Recognition of ribonuclease VapC by a nanobody

A glutamate on a helix of the bacterial ribonuclease VapC offers hydrogen bonds at the edge of a patch of aromatic and aliphatic side chains. This surface is the target of the nanobody examined here.

Target sequence: MILVDTSVLIDFFKGNTNEKVEKFEWILKNKIPFGITHLIYQEILQGAKDEKEFELLKEYLSIQPFYELTKGKESYEEAALLYFKCKKRGINLRSTVDVIIAQIAIENNLYLLHNDRDYSKIAEVENRLKEY

Starting binder: AVQLQASGGGFVQPGGSLRLSCAASGFTIFLVLSNWFRQAPGKEREFVSEIWRASGKTYYADSVKGRFTISRDNSKNTVYLQMNSLRAEDTATYYCAKEDLFAPGGGDYVYWGQGTQVTVSS

Predicted starting complex, target first:
Amino acid sequence: MILVDTSVLIDFFKGNTNEKVEKFEWILKNKIPFGITHLIYQEILQGAKDEKEFELLKEYLSIQPFYELTKGKESYEEAALLYFKCKKRGINLRSTVDVIIAQIAIENNLYLLHNDRDYSKIAEVENRLKEY
Amino acid sequence: AVQLQASGGGFVQPGGSLRLSCAASGFTIFLVLSNWFRQAPGKEREFVSEIWRASGKTYYADSVKGRFTISRDNSKNTVYLQMNSLRAEDTATYYCAKEDLFAPGGGDYVYWGQGTQVTVSS
């Protein structure tokens, strides 16, 4: 099961060519299941250039599988611990959002397709985060 | 709504060249795969070529490989088919298609352009 991050989706919609976009095209062609999170959904919609694009993105993204945290406040505690582990190793993550998305991937046993070095740094600290 | 306009067909002698265009209008960012198909009178429609919107990867039917080149210009939402070394067997109506691989309801949606006639005759 694959979770596709904002960093890949933005490049894909813009038509930018990179290895991660090629993986996503392969996922689409082969009908491999993938999903997003509510945070990723919000990030994509926020980037819409006008209301027309916002509604079209909403229509297309809302039919994808959505993954979420599964443990209530314990999920946030674990995410905070993960942030702490990174910080203790000198890894300064730029966003709480990345840690929450990583925690969602871990809890749902998902492979994260991303193009953001912060996720690679989290995976160095936490082997439960699988990268696609 | 998405609309596809195919153009560039015509009459040409064997060994000649033509360039087909397929321009898309409307909201196109989910149209991730573009195709050319052709259909000769009395025959089934056959795959000619495809190109991916983002990566630009291409595939060709064996019968046209080395003679036809597909390309795209994402800034113009346009896909092209350069047809060189044309043969009588290439005579057909050529159709462009674009696929929406995010389609609601779990199936693919394919948008088709009007055909453009290519006739290769001495």

All structures and binding outcomes are computational estimates, and none has been measured. Numbering runs sequentially along each chain, without an antibody scheme.

The glutamate, target Glu25, hydrogen-bonds to Ala54 and Ser55 in the binder's CDR2 loop, while binder Phe30 in CDR1 and Phe102 in CDR3 cover the nonpolar patch. The starting binder is the first lead.

The mutant carrying p.Phe27Lys, p.Val32Arg, p.Arg53Lys and p.Ala54Arg has greatly diminished predicted binding. No reliable pose emerges. Placing charges where the binder touched target Leu56 and Phe12 may be costly, as may a long side chain at position 54.

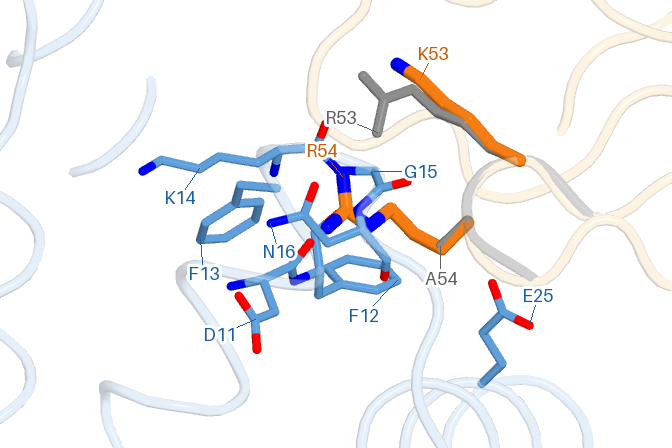
Mutations p.Ala54Arg and p.Arg53Lys are laid onto the earlier pose near target Phe12 and Glu25, with old side chains gray, new ones orange and target residues blue. Here and below, any dashes link polar atoms that lie close in one sampled model; some don't hold up in repeat predictions, and the text doesn't count them.

Combining p.Phe27Leu, p.Trp52Tyr, p.Ala54Asp and p.Pro104Gly is likely, relative to the current lead, very detrimental to binding. The variant cannot be placed with confidence. Binder Asp54 would bring negative charge close to target Glu25, a plausible source of repulsion.

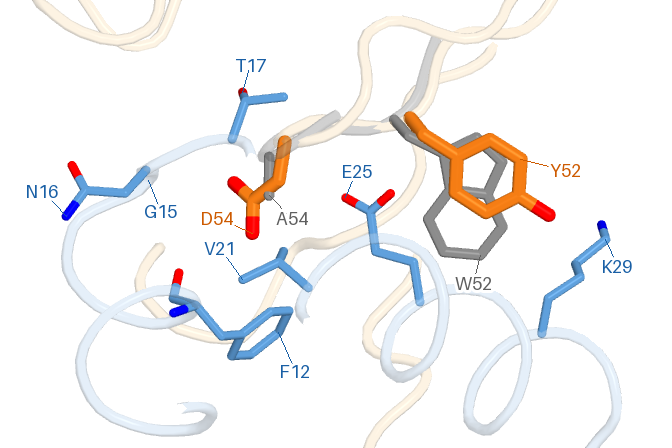
Mutations p.Ala54Asp and p.Trp52Tyr appear with target Glu25 and Lys29.

In this binder, p.Ile29Thr, p.Trp52Leu, p.Ala54Val and p.Leu101Pro together boost predicted binding. Binder Val54 keeps alanine's backbone hydrogen bonds to target Thr17 and Glu25 and adds packing against Phe12, Gly15, Val21 and Glu25. The other mutated residues keep their partners, so valine filling a small hollow is a reasonable, though unisolated, explanation. This variant becomes the current lead.

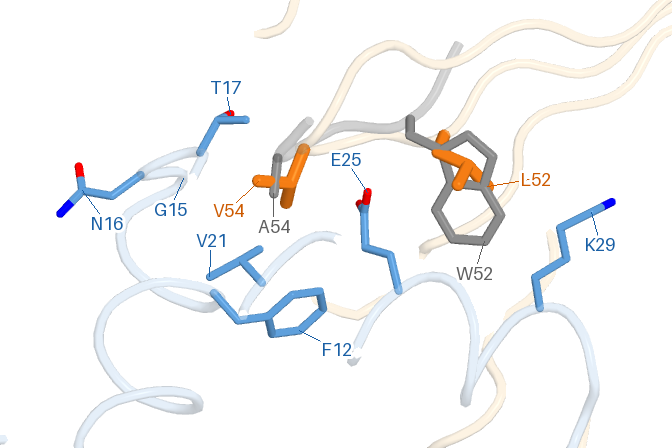
Mutations p.Ala54Val and p.Trp52Leu appear with target Phe12, Val21, Glu25 and Lys29.

Owing to p.Glu50Trp, p.Arg53Asn, p.Val54Gln and p.Glu99Asn, the complex is expected to weaken sharply. Its geometry is uncertain, but the mutations remove the acids paired with target Lys29 and Lys31 and put a longer, polar side chain in valine's place.

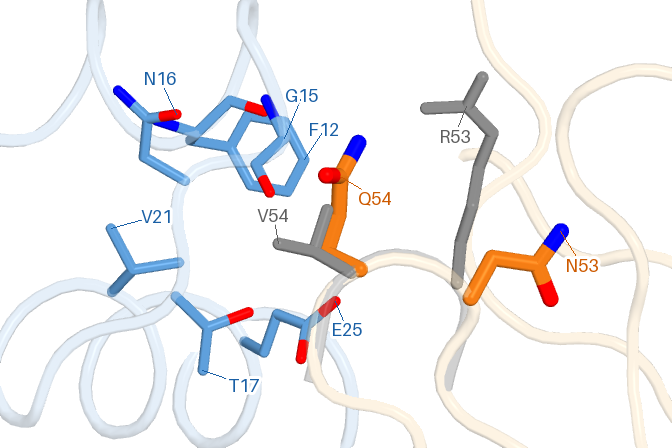
Mutations p.Val54Gln and p.Arg53Asn are laid onto the earlier pose near target Phe12 and Glu25.

Versus the current lead, the variant with p.Val54Met and p.Glu99Leu is predicted to be the weaker binder. Methionine loses the packing on target Phe12 and the backbone bond to Thr17, suggesting that shape matters here as well as hydrophobicity. Leucine also forfeits the salt bridge to target Lys31.

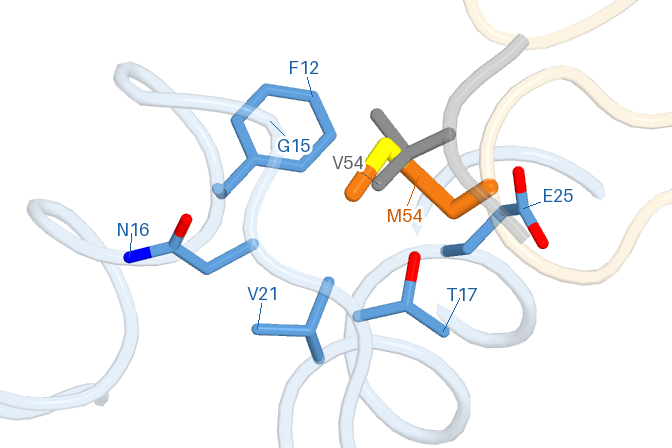
Mutation p.Val54Met appears with target Phe12, Thr17 and Glu25.

As a result of p.Val54Gln, p.Tyr59Val, p.Asp100Tyr and p.Phe102Met, computed affinity decreases steeply. The mutations alter both the CDR2 valine and the CDR3 residues that met target Tyr60, and without a dependable pose their effects cannot be separated.

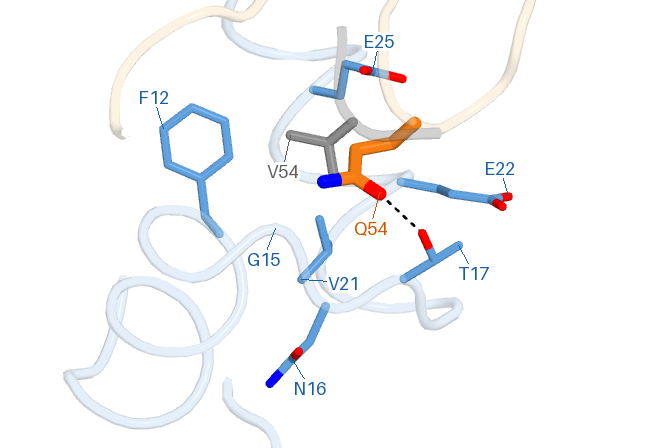
Mutation p.Val54Gln appears with target Phe12, Val21 and Glu25.

In the mutant with p.Val32Gln and p.Asp100Ala, predicted binding is roughly preserved. Binder Gln32 retains target Phe12 but releases Glu25 and Leu28, and alanine drops the hydrogen bond to target Tyr60. Binder Phe102 trades Tyr60 for target Lys31, Ile32 and Pro33, perhaps compensating. Neither mutation is kept.

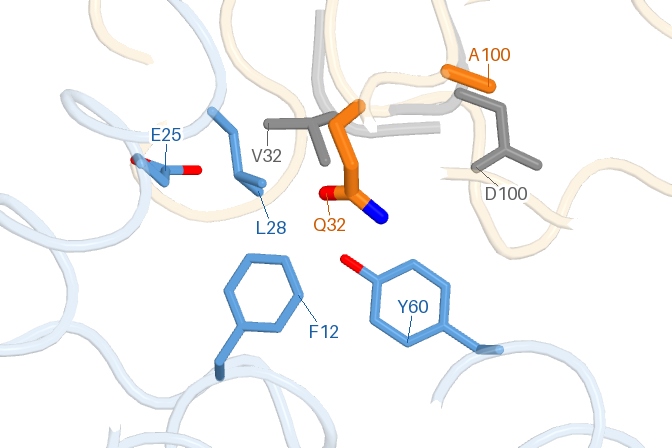
Mutations p.Val32Gln and p.Asp100Ala appear with target Phe12, Leu28 and Tyr60.

The set p.Phe30Tyr, p.Phe102Asn, p.Ala103Met and p.Pro104Ala is predicted to be about neutral for binding relative to the current lead. Binder Asn102 keeps target Leu28 but loses its aromatic partners, and binder Tyr30 leaves target Phe13. The contacts do not explain why this costs so little. The lead is unchanged.

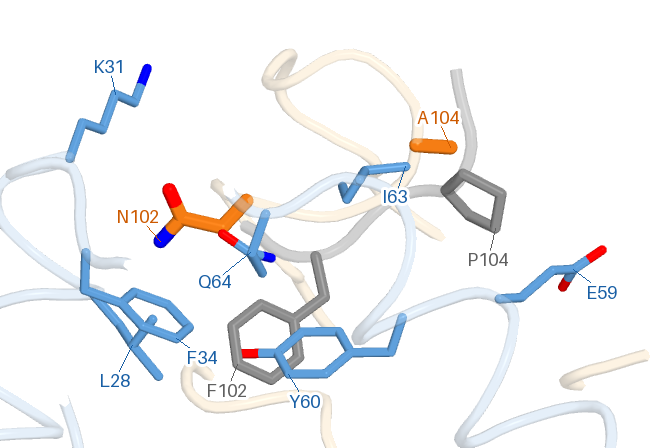
Mutations p.Phe102Asn and p.Pro104Ala appear with target Leu28, Phe34 and Tyr60.

In this binder, p.Leu33Ser and p.Val110Thr improve modelled binding. Binder Leu33 lay against target Lys29, whereas neither new residue has a lasting target contact. A salt bridge to target Lys31 and a hydrogen bond to Tyr60 also disappear, leaving the gain unexplained. Both mutations join the lead.

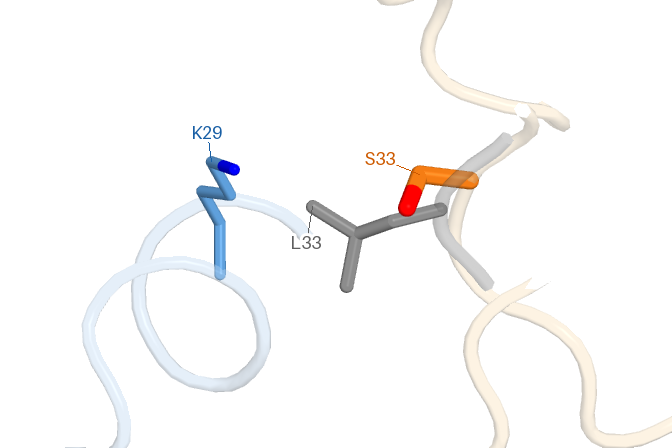
Mutation p.Leu33Ser appears with target Lys29.

Owing to p.Phe30Glu, p.Leu31Tyr, p.Gly107Lys and p.Asp108Ser, the modelled complex weakens. Binder Glu30 hydrogen-bonds to target Tyr60 but gives up the ring's packing on Phe13 and Leu57, and a carboxylate probably suits that oily surface poorly. Binder Ser108 loses a salt bridge to target Lys31, although binder Glu99 regains one.

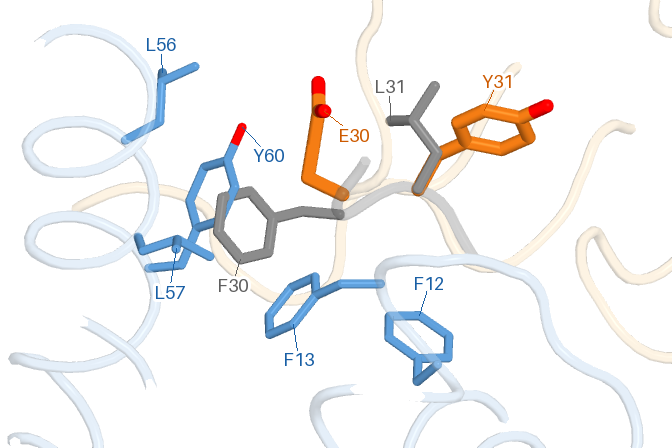
Mutations p.Phe30Glu and p.Leu31Tyr appear with target Phe13, Leu57 and Tyr60.

Versus the current lead, the variant with p.Leu52Lys and p.Pro101Val is expected to bind far more weakly. The replaced residues rested on target Glu25 and Leu28 respectively, and no convincing pose remains. The new lysine might repel target Lys29, or losing proline might loosen CDR3.

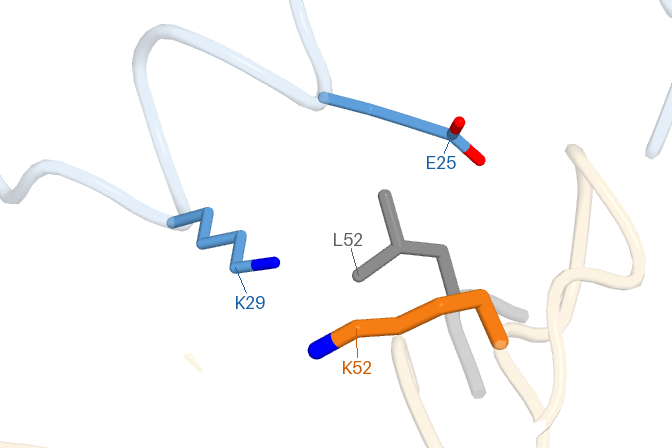
Mutation p.Leu52Lys appears with target Glu25 and Lys29.

With p.Asp100Thr and p.Pro104Ala, predicted affinity approximately holds. Binder Asp100 only grazed target Tyr60, while Pro104 lay against target Glu59 and Tyr60. Neither replacement makes steady contact, suggesting that these interactions are dispensable. The mutations are not carried forward.

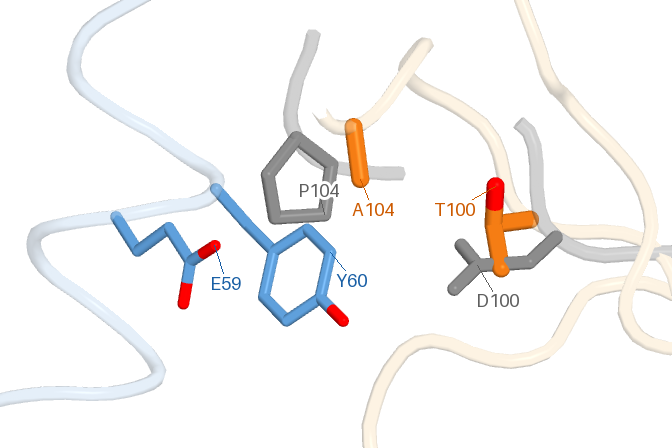
Mutations p.Pro104Ala and p.Asp100Thr appear with target Glu59 and Tyr60.

The mutant bearing p.Glu50Phe and p.Asp108Asn shows enhanced predicted binding. Both positions surrender salt bridges, to target Lys29 and Lys31 respectively. Binder Phe50 now packs against target Trp26 and Lys29, binder Leu52 also reaches Trp26, and binder Ser33 and Asn35 hydrogen-bond to Lys29. Covering the lysine's hydrocarbon stem while satisfying its amine may outweigh exposed ion pairs. This variant becomes the current lead.

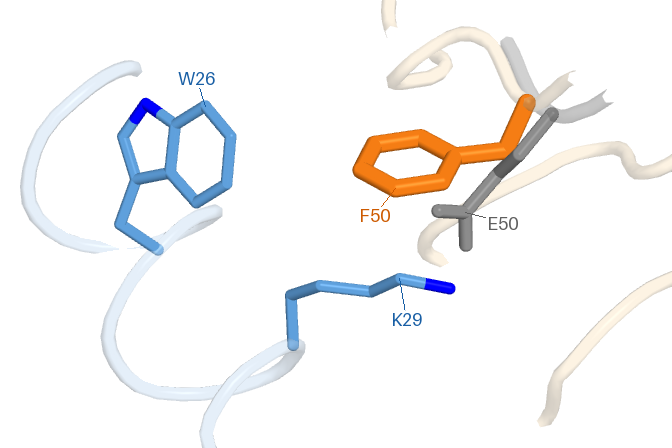
Mutation p.Glu50Phe appears with target Trp26 and Lys29.

Pairing p.Ser33Val with p.Ser34Thr is predicted to be strongly detrimental to binding relative to the current lead. Valine still touches target Lys29 but lacks serine's hydrogen bond, and binder Phe50 and Leu52 lose target Trp26. Binder residue 34 has no steady target contact in either form, though an indirect effect is possible.

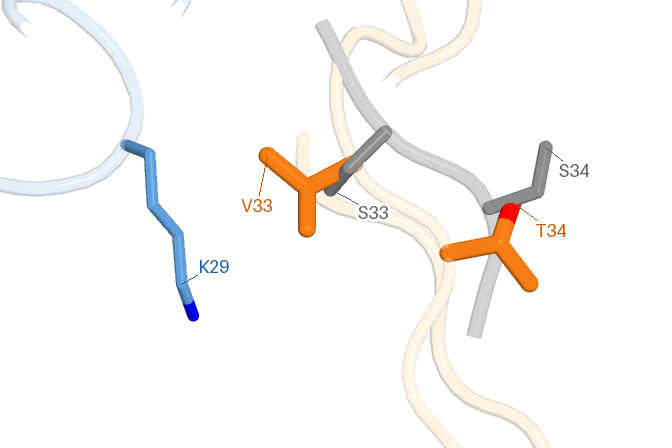
Mutations p.Ser33Val and p.Ser34Thr appear with target Lys29.

In this binder, p.Leu31Tyr, p.Ser55Arg, p.Asp100Tyr and p.Gly107Val greatly reduce predicted binding. No trustworthy pose results. Binder Ser55 bonded to target Glu25 through both backbone and hydroxyl, while the other replaced residues only brushed the target, making the bulky arginine a plausible cause.

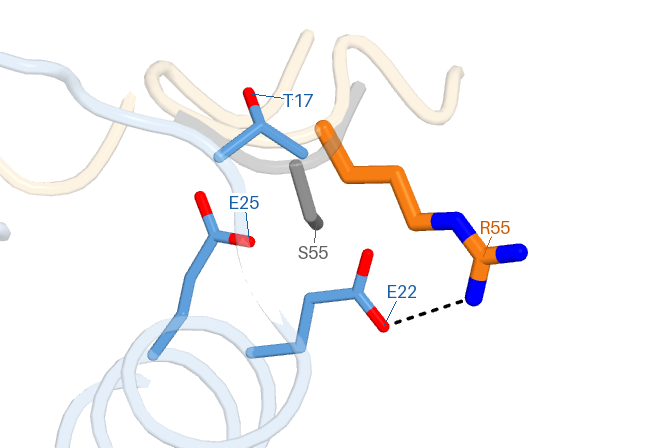
Mutation p.Ser55Arg appears with target Thr17, Glu22 and Glu25.

The best design carries p.Ile29Thr, p.Leu33Ser, p.Glu50Phe, p.Trp52Leu, p.Ala54Val, p.Leu101Pro, p.Asp108Asn and p.Val110Thr. It is predicted to bind far better than the starting binder, with moderate confidence in its modelled interface.

Final sequence: AVQLQASGGGFVQPGGSLRLSCAASGFTTFLVSSNWFRQAPGKEREFVSFILRVSGKTYYADSVKGRFTISRDNSKNTVYLQMNSLRAEDTATYYCAKEDPFAPGGGNYTYWGQGTQVTVSS

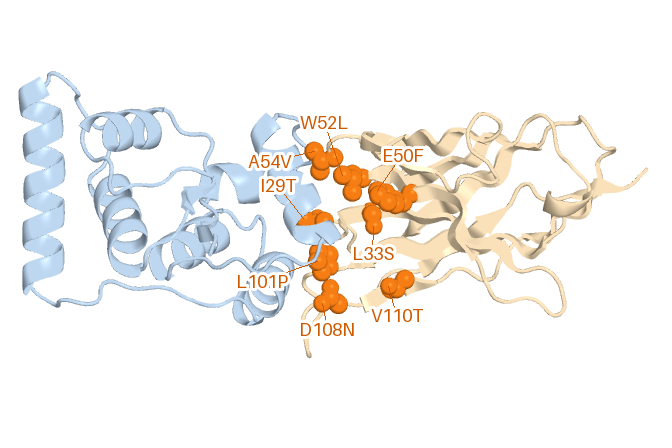
The final complex shows the target in pale blue, the binder in pale orange and the changed side chains as orange spheres.

The predictions favor a compact CDR2 tip at target Glu25, with a small, branched, nonpolar residue at binder position 54 and serine at 55. Around target Trp26 and Lys29, they favor hydrophobic cover from binder Phe50 and Leu52, with hydrogen bonds from Ser33 and Asn35. Binder Phe30, Pro101 and Phe102 cover the nonpolar patch, although changes at 100, 102 and 104 can be tolerated. Since every variant combines mutations, the cautions are inferences: the predictions disfavor long or charged residues at binder position 54, charge at 30 or 52, aliphatic side chains at 33 and bulk at 55.